# Side-chain changes in a minibinder against a Bacteroides finegoldii hydrolase

The surface covered by the binder was a largely hydrophobic stretch of an alpha/beta hydrolase from Bacteroides finegoldii, made up of β-strands, flanking helices and connecting loops. The binder, a 71-residue miniprotein, paired its first strand with a target strand and laid its second helix against a target helix. All structures were modelled, and every effect on binding was judged from the predicted interface, not measured.

Target sequence: MPNGNPEVPVSDACEAMRYIRAHTEEWNIIPDSIGVMGSSAGGHLASTIATHASAKLRPAFQILLYPVITMEEKNAHKGSKKQFLGENPDEKLVKRYSNELQVDKRTPGAFIALSGNDQSVKPIHSENYHKALRRLGIASEMHIYSSGKHGWVYNKRPFVQRAEMMEDLENWLMTL

Starting binder sequence: MDDRRDWIRIVAFVDVDDPDDADELARSLRERRPPRIRARPVKESDSSVAFLLAARRSHISEMVEAIARLI

Computed backbone of the complex, before any changes:
């Protein structure tokens, strides 16, 4: 079991970003044009990079699919909170990794997609993150689909609005 | 126009339960990626794998399909 030390997974994600940026010339990449993406717990990691990274590592945009966002007791996804922060995290640590509370004016714009009937990661995660972005005038596009529950893994859990979600994402990517 | 600006690039953080799953996902993506997508595992760990996905803007539909296979 992860020991509830958030520095480990965050450090690994930062190393991935540093690795890519160290190879930008070799790979013909414009460093300020790289976005991040994640689903579920990976969405928490992606949004943590988006809200916590230094200017040097900050992504240009974020794509969040049914993301875990808040670690606040009322709404947290208990399994993700336990894995990331441990059994009894202090309040400062909880707030630091409740990413809806860490949005600032440098946070990149977001594409957010989720199911309104998700009972594992409550829709309020995405709703409050979107609200935090919009309050600071940061572009945020959010799609809430009526079905799909949690986890739109291809072949394992049919998501009848998958084609619509993919079209929405494609259209959004075209605007970047 | 700068050719580098014709590309969309995304670092995707994919959750895995097992290091062997991460290796299999990386191999599967390389075997099935469209010829216009550059998928590359850039970081592996017990809890997640980071992939760099890149596609020309003219091939965004293929990028979206690659994303769908990761989730």
């Amino acid at each position: 079991m992860p020991n509830g030390n958030p520095e480990v997974p965050v450090s690994d994600a930062c190393e991935a970003m540093r690795y890519i940026r160290a190879h930008t010339e070799e790979w013909n990449i414009i460093p300020d044009s790289i976005g991040v993406m994640g689903s579920s717990a990976g969405g928490h990691l992606a949004s943590t990079i988006a809200t916590h990274a230094s200017a040097k590592l900050r992504p240009a945009f974020q794509i969040l699919l049914y993301p875990v966002i808040t670690m606040e007791e009322k709404n947290a996804h208990k399994g993700s909170k336990k894995q990331f922060l441990g059994e009894n995290p202090d309040e400062k640590l909880v707030k630091r990794y409740s990413n809806e509370l860490q949005v600032d004016k440098r946070t990149p714009g977001a594409f957010i997609a989720l199911s309104g009937n998700d009972q594992s990661v409550k829709p309020i995660h995405s709703e409050n993150y979107h609200k935090a972005l919009r309050r600071l005038g940061i572009a945020s596009e959010m799609h809430i689909y009526s079905s799909g529950k949690h986890g739109w893994v291809y072949n394992k859990r049919p998501f009848v609005q998958r084609a619509e979600m993919m079209e929405d994402l494609e259209n959004w990517l075209m605007t970047l | 126009m700068d050719d580098r600006r014709d590309w969309i690039r995304i670092v995707a953080f994919v959750d895995v339960d097992d290091p062997d799953d991460a290796d299999e996902l990386a191999r599967s993506l390389r075997e099935r990626r469209p010829p216009r997508i550059r998928a590359r595992p850039v970081k592996e760990s017990d809890s997640s794998v980071a992939f760099l996905l890149a596609a020309r803007r003219s091939h965004i539909s293929e990028m979206v399909e690659a994303i769908a296979r990761l989730i």

Each mutant was made from, and compared with, the best design so far, termed the incumbent. At first this was the starting binder.

## F13R

The F13R change was predicted to impair binding. In the binder's first strand, Phe13 had rested against the target's Ala13, Val36, Leu45 and Ala46. Arginine preserved the backbone hydrogen bonding to target Met37, but of that nonpolar group it reached only Leu45. A flexible, charged side chain was probably a poor substitute for a ring in this pocket, and a new salt bridge from binder Arg40 to target Glu26 did not compensate.

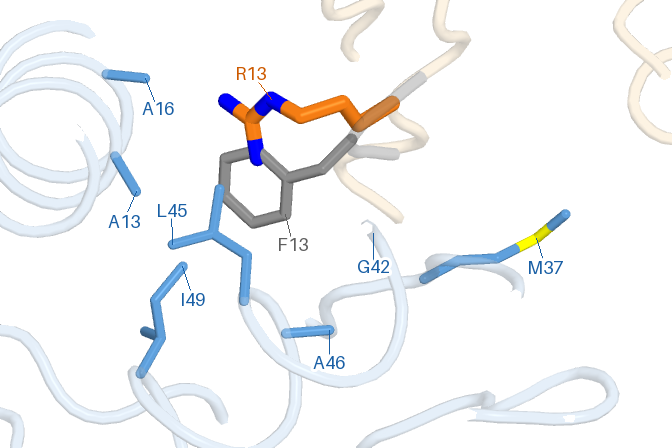
The F13R change near target Ala13, Met37, Leu45 and Ala46, with the old side chain in gray, the new one in orange and target residues in blue. Each close-up shows one of several predicted models, with close polar atoms joined by dashes; the text goes by what most predictions agree on, which may be fewer bonds.

## F13T, R40Q, R57D and S61G

Together, F13T, R40Q, R57D and S61G produced a large predicted loss. In the binder, Thr13 retained only the backbone pairing, Gln40 left target Trp27, Asp57 lost the hydrogen bond to the backbone of target Leu176, and Gly61 could not replace serine's bond to target Glu170. Vacating the phenylalanine pocket plausibly contributed, although the four effects could not be separated.

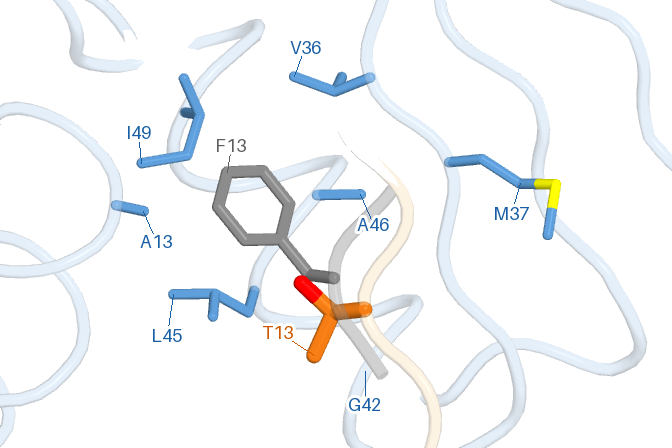
The F13T change beside target Ala13, Val36, Leu45 and Ala46.

## A12F

Predicted binding was essentially unchanged by A12F. Alanine at this first-strand position had touched target Met37, and phenylalanine reached Gly38 as well. The binder's terminal Ile71, however, lost its contacts with target Leu65 and Val153. There appeared to be room for a ring but no net benefit, and alanine was retained.

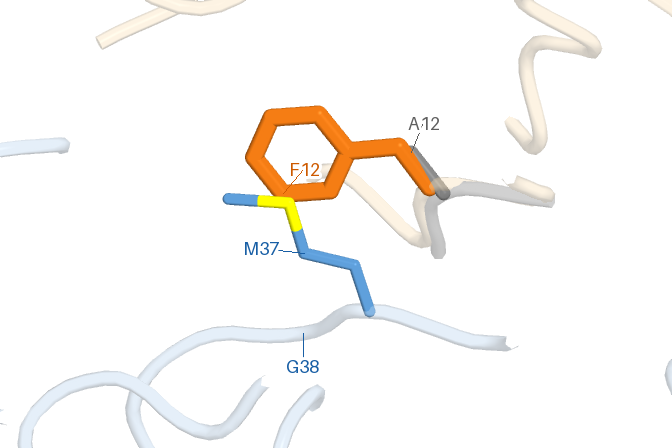
The A12F change next to target Met37 and Gly38.

## R5L, I10Y, V11N and L52N

Predicted binding was much weaker with R5L, I10Y, V11N and L52N, and the mutant could not be placed reliably on the target. In the incumbent, Arg5 had lain against target Ile30, Ile10 against Phe61 and Ile63, Val11 against Met17 and Ile20, and Leu52 against Ile20 and Trp27. Putting polar asparagines into this hydrophobic patch may have been costly, but no single change could be blamed.

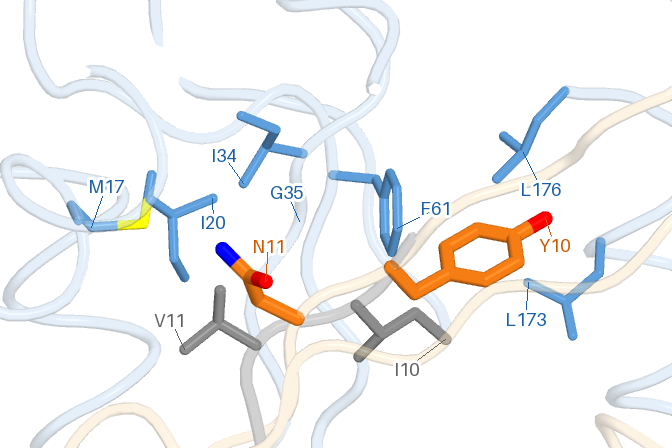
The V11N and I10Y changes among target Met17, Ile20, Gly35 and Phe61.

## I10K

On its own, I10K was predicted to be severely harmful. The binder's Ile10 had projected from the paired strand towards target Phe61 and Ile63, whereas the lysine mutant yielded no trustworthy binding arrangement. The likely explanation was the cost of burying a charge among nonpolar side chains.

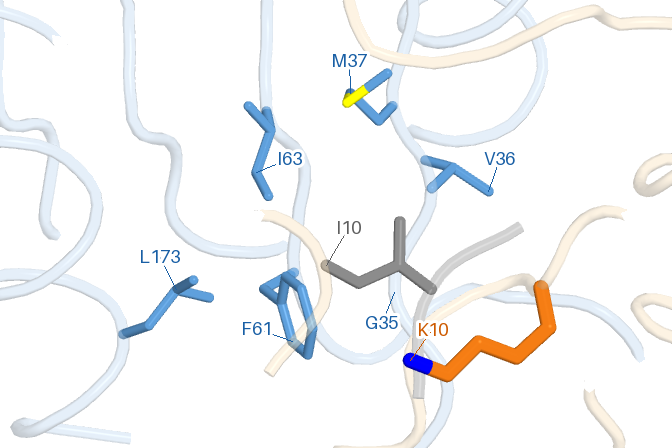
The I10K mutant laid onto the earlier design's pose, near target Met37, Phe61 and Ile63.

## I8L, I10Y, F13M and L52F

A large predicted loss accompanied I8L, I10Y, F13M and L52F. The binder's Leu8 made firmer contact with target Leu173, and Phe52 kept leucine's partners, Ile20 and Trp27. Tyr10 met target Gly35, Met37 and Phe61 but not Ile63, while the binder's Met13 held target Ala13 and Leu45 but lost Val36 and Ala46. Since these replacements were largely hydrophobic, the result suggested that shape also mattered, without showing at which position.

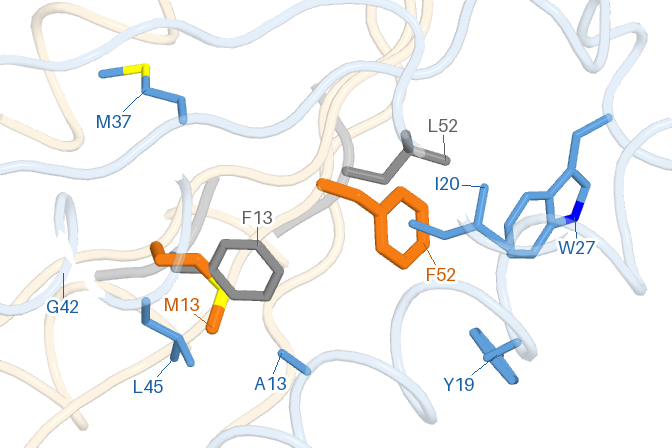
The F13M and L52F changes with target Ala13, Ile20, Trp27 and Leu45.

## R9N

The R9N change was predicted to improve binding, and this mutant became the incumbent. Asparagine gave up arginine's hydrogen bond to the backbone of target Asn28, while keeping the contact with Ile29 and the strand pairing with Gly35. Elsewhere, binder Ile10 gained target Met37, and Ile71 gained Ser39 and a backbone hydrogen bond to Tyr66, although binder Ser61 lost its bond to Glu170. The local contacts did not explain the gain; the shorter side chain may have let the binder settle differently.

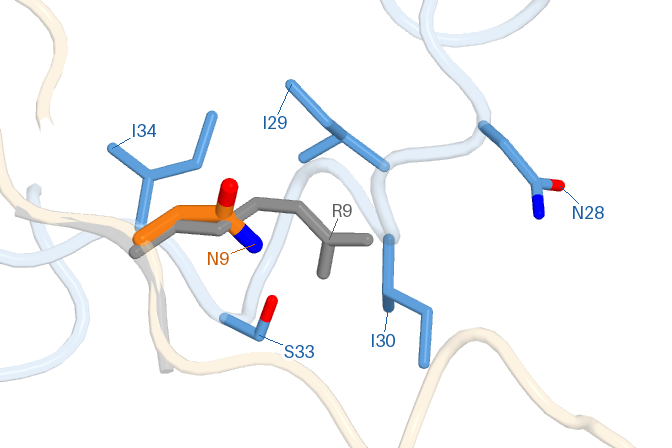
The R9N change alongside target Asn28, Ile29, Ile30 and Ser33.

## A68L

Neither a gain nor a loss was predicted for A68L. From the binder's second helix, leucine added target Met165 to the Met166 contact already made by alanine. Meanwhile, binder Ile67 lost target Leu169, and Ile71 lost Leu65 and Tyr66. These shifts may have offset the added hydrophobic contact, and the change was not kept at this point.

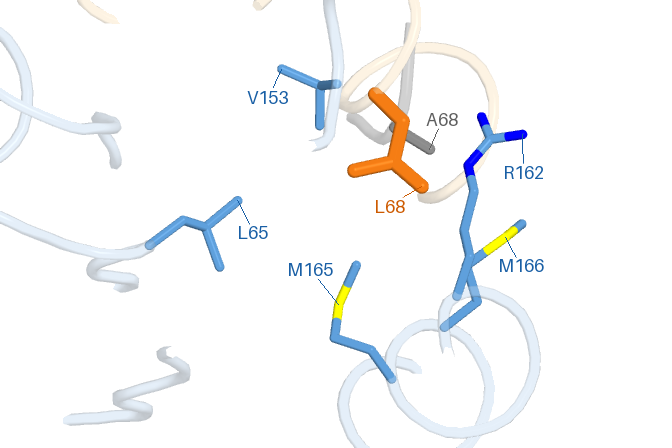
The A68L change near target Val153, Met165 and Met166.

## D46E

The D46E change was predicted to be harmless but no improvement. The binder's loop residue Asp46 had no stable partner, and the longer glutamate merely grazed target Met1. With the same charge at a peripheral position, the interface was little altered, and the incumbent stood.

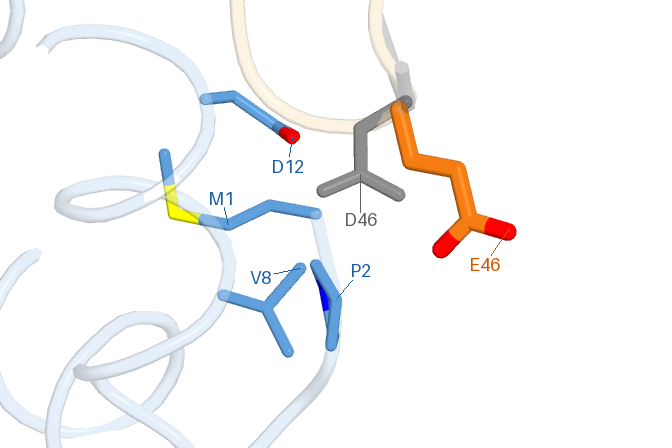
The D46E change near target Met1, Pro2 and Asp12.

## R4P, S47H, S61P and A68L

Combining R4P, S47H, S61P and A68L gave a predicted gain, and all four were carried forward in the new incumbent. In the binder's opening loop, Pro4 kept target Asn28 and Ile30 but released Ile29. His47 reached target Met1 and hydrogen-bonded to Gln83, where serine had made no lasting contact. Pro61 rested against target Glu170, and Leu68 again spanned Met165 and Met166.

Because A68L alone had been neutral, the gain probably required at least one of the other changes. Histidine's longer reach and proline's restriction of the backbone were both plausible contributors, but neither was tested alone.

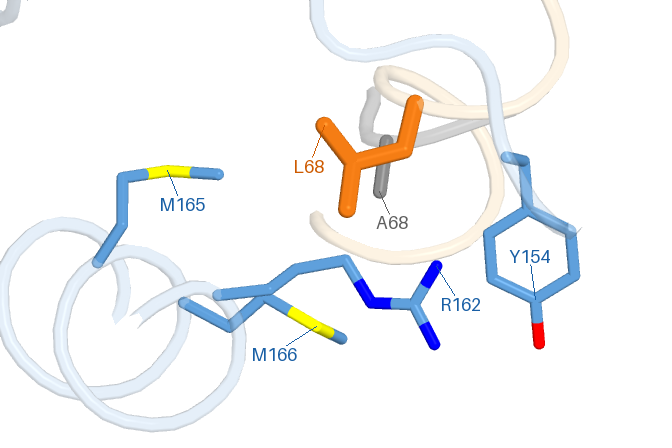
The A68L change with target Tyr154, Arg162, Met165 and Met166.

## P4S, F13V, V42M and E65F

The mutant carrying P4S, F13V, V42M and E65F was predicted to bind far more weakly. In the binder, Ser4 lost target Asn28, Met42 kept valine's contacts with Tyr19 and Ile20, and Phe65 only brushed Met166. The clearest difference was at binder position 13, where phenylalanine had by then also engaged target Ile49. Valine kept the backbone pairing but touched only Leu45 in the pocket. An underfilled pocket would fit the earlier results at this position, though the other changes may have contributed.

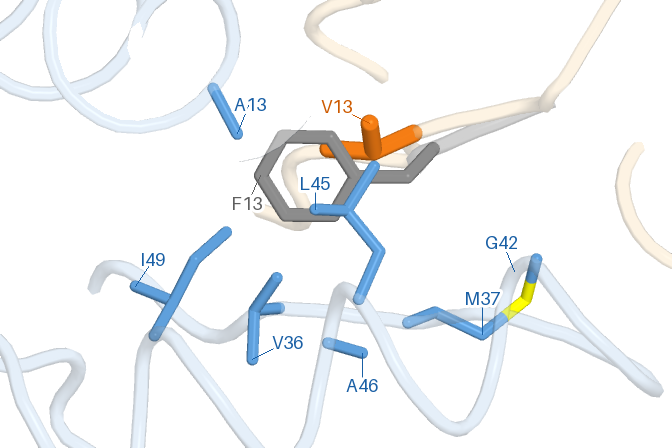
The F13V change amid target Ala13, Val36, Leu45, Ala46 and Ile49.

## E65R

With E65R, predicted binding stayed about the same. Glutamate in the binder's second helix had no regular partner, whereas arginine lay against target Met166; binder Ile10 also lost target Val36. Tolerance of a charge reversal suggested an exposed position at the rim of the interface. The change was not adopted.

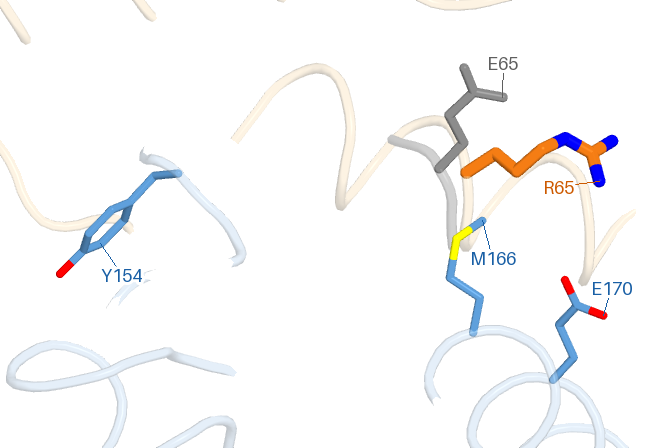
The E65R change near target Tyr154, Met166 and Glu170.

## P4Q, R5W, S45K and R57D

The P4Q, R5W, S45K and R57D changes were jointly predicted to be harmful. The binder's opening loop rearranged: Gln4 scarcely met target Asn28, Trp5 spread across Asn28, Ile29 and Ile30, and binder Asp6 and Trp7 formed new backbone hydrogen bonds. However, Lys45 lost serine's hydrogen bond to target Asp12, despite its complementary charge, and Asp57 lost arginine's bond to Leu176. These losses may have outweighed the new loop contacts, but their individual costs were unresolved.

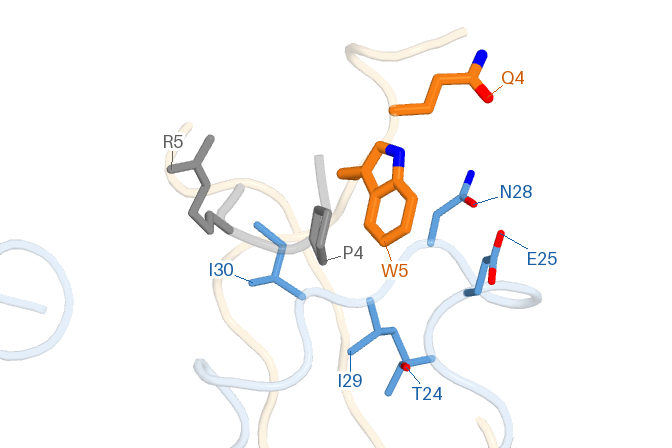
The R5W and P4Q changes near target Asn28, Ile29 and Ile30, with the old binder laid onto the new pose.

## R69F

The predicted effect of R69F was neutral. In the binder's second helix, Arg69 had leaned on target Tyr154, while phenylalanine found no persistent partner. The lost contact therefore seemed to contribute little, although arginine stayed in the incumbent.

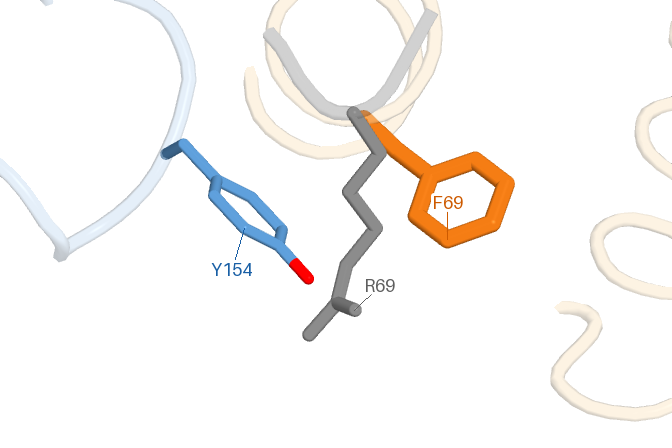
The R69F change beside target Tyr154.

## A54R

Introducing A54R made no appreciable difference to predicted binding. From the binder's third strand, arginine reached target Ile29, where alanine had made no stable contact. Binder Asn9 gained target Ser33 and Ile34, while Ile8 lost Leu173 and Ile10 lost Val36. This apparently even exchange left the incumbent in place.

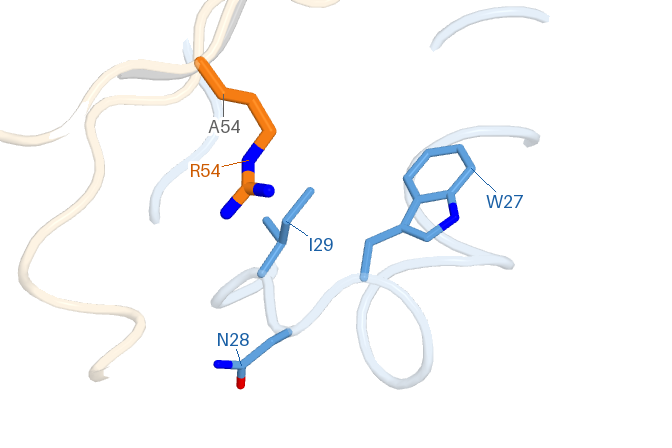
The A54R change next to target Trp27, Asn28 and Ile29.

## V64I

The V64I change was predicted to leave binding much as it was, and was not retained. Isoleucine kept the helix-to-helix contacts of valine with target Met166, Leu169 and Glu170, and added Leu173. Among other shifts, binder Ile8 lost Leu173 and Ala12 lost Met37. The extra methylene group seemed to redistribute the packing without improving it.

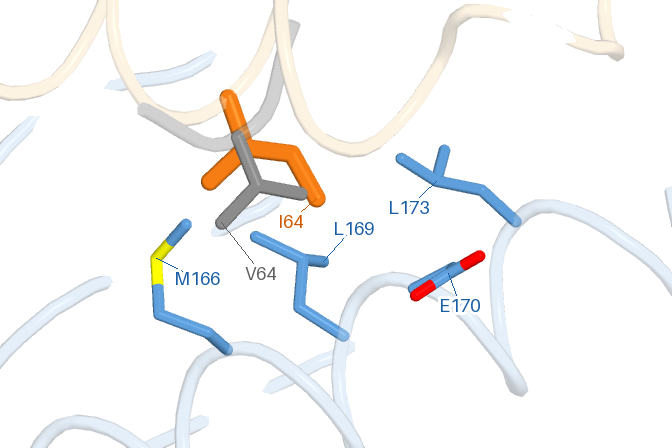
The V64I change against target Met166, Leu169, Glu170 and Leu173.

## The resulting design

The best design carried R4P, R9N, S47H, S61P and A68L. Its interface was modelled with confidence, and its predicted binding was stronger than that of the starting binder.

Final binder sequence: MDDPRDWINIVAFVDVDDPDDADELARSLRERRPPRIRARPVKESDHSVAFLLAARRSHIPEMVEAILRLI

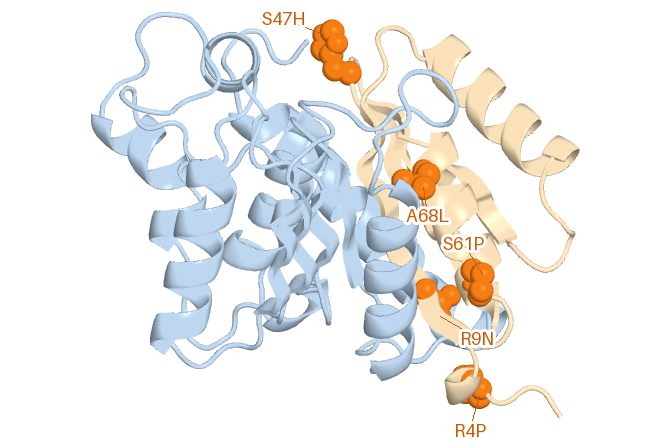
The whole final complex, with the target in pale blue, the binder in pale orange and the side chains that differ from the start as orange spheres.

## What the target wants from a binder

The predictions favored a binder strand paired with target Gly35 and Met37 and bearing well-fitted hydrophobic side chains. The clearest preferences were for isoleucine at binder position 10, near target Met37 and Phe61, and phenylalanine at position 13, in the pocket lined by target Ala13, Val36, Leu45, Ala46 and Ile49. Binder Val11, Val42 and Leu52 covered the patch around target Ile20, while Ile60, Val64, Ile67 and Leu68 supplied the nonpolar face of the second helix. Most of these supporting positions were not tested alone.

Around this core, the predictions favored asparagine over arginine at binder position 9, and Pro4, His47, Pro61 and Leu68 as a set. The hydrogen bonds from binder Ser45 and Arg57 appeared worth preserving, on evidence from combined changes only. Extra bulk at positions 12, 64 and 68, and the single changes at 46, 54, 65 and 69, brought no predicted benefit by themselves. The changes most clearly disfavored were those placing a positive charge at position 10 or 13. Tyrosine at 10, smaller or more flexible residues at 13, and asparagine at 11 and 52 also warranted caution, having appeared only in combinations with large predicted losses.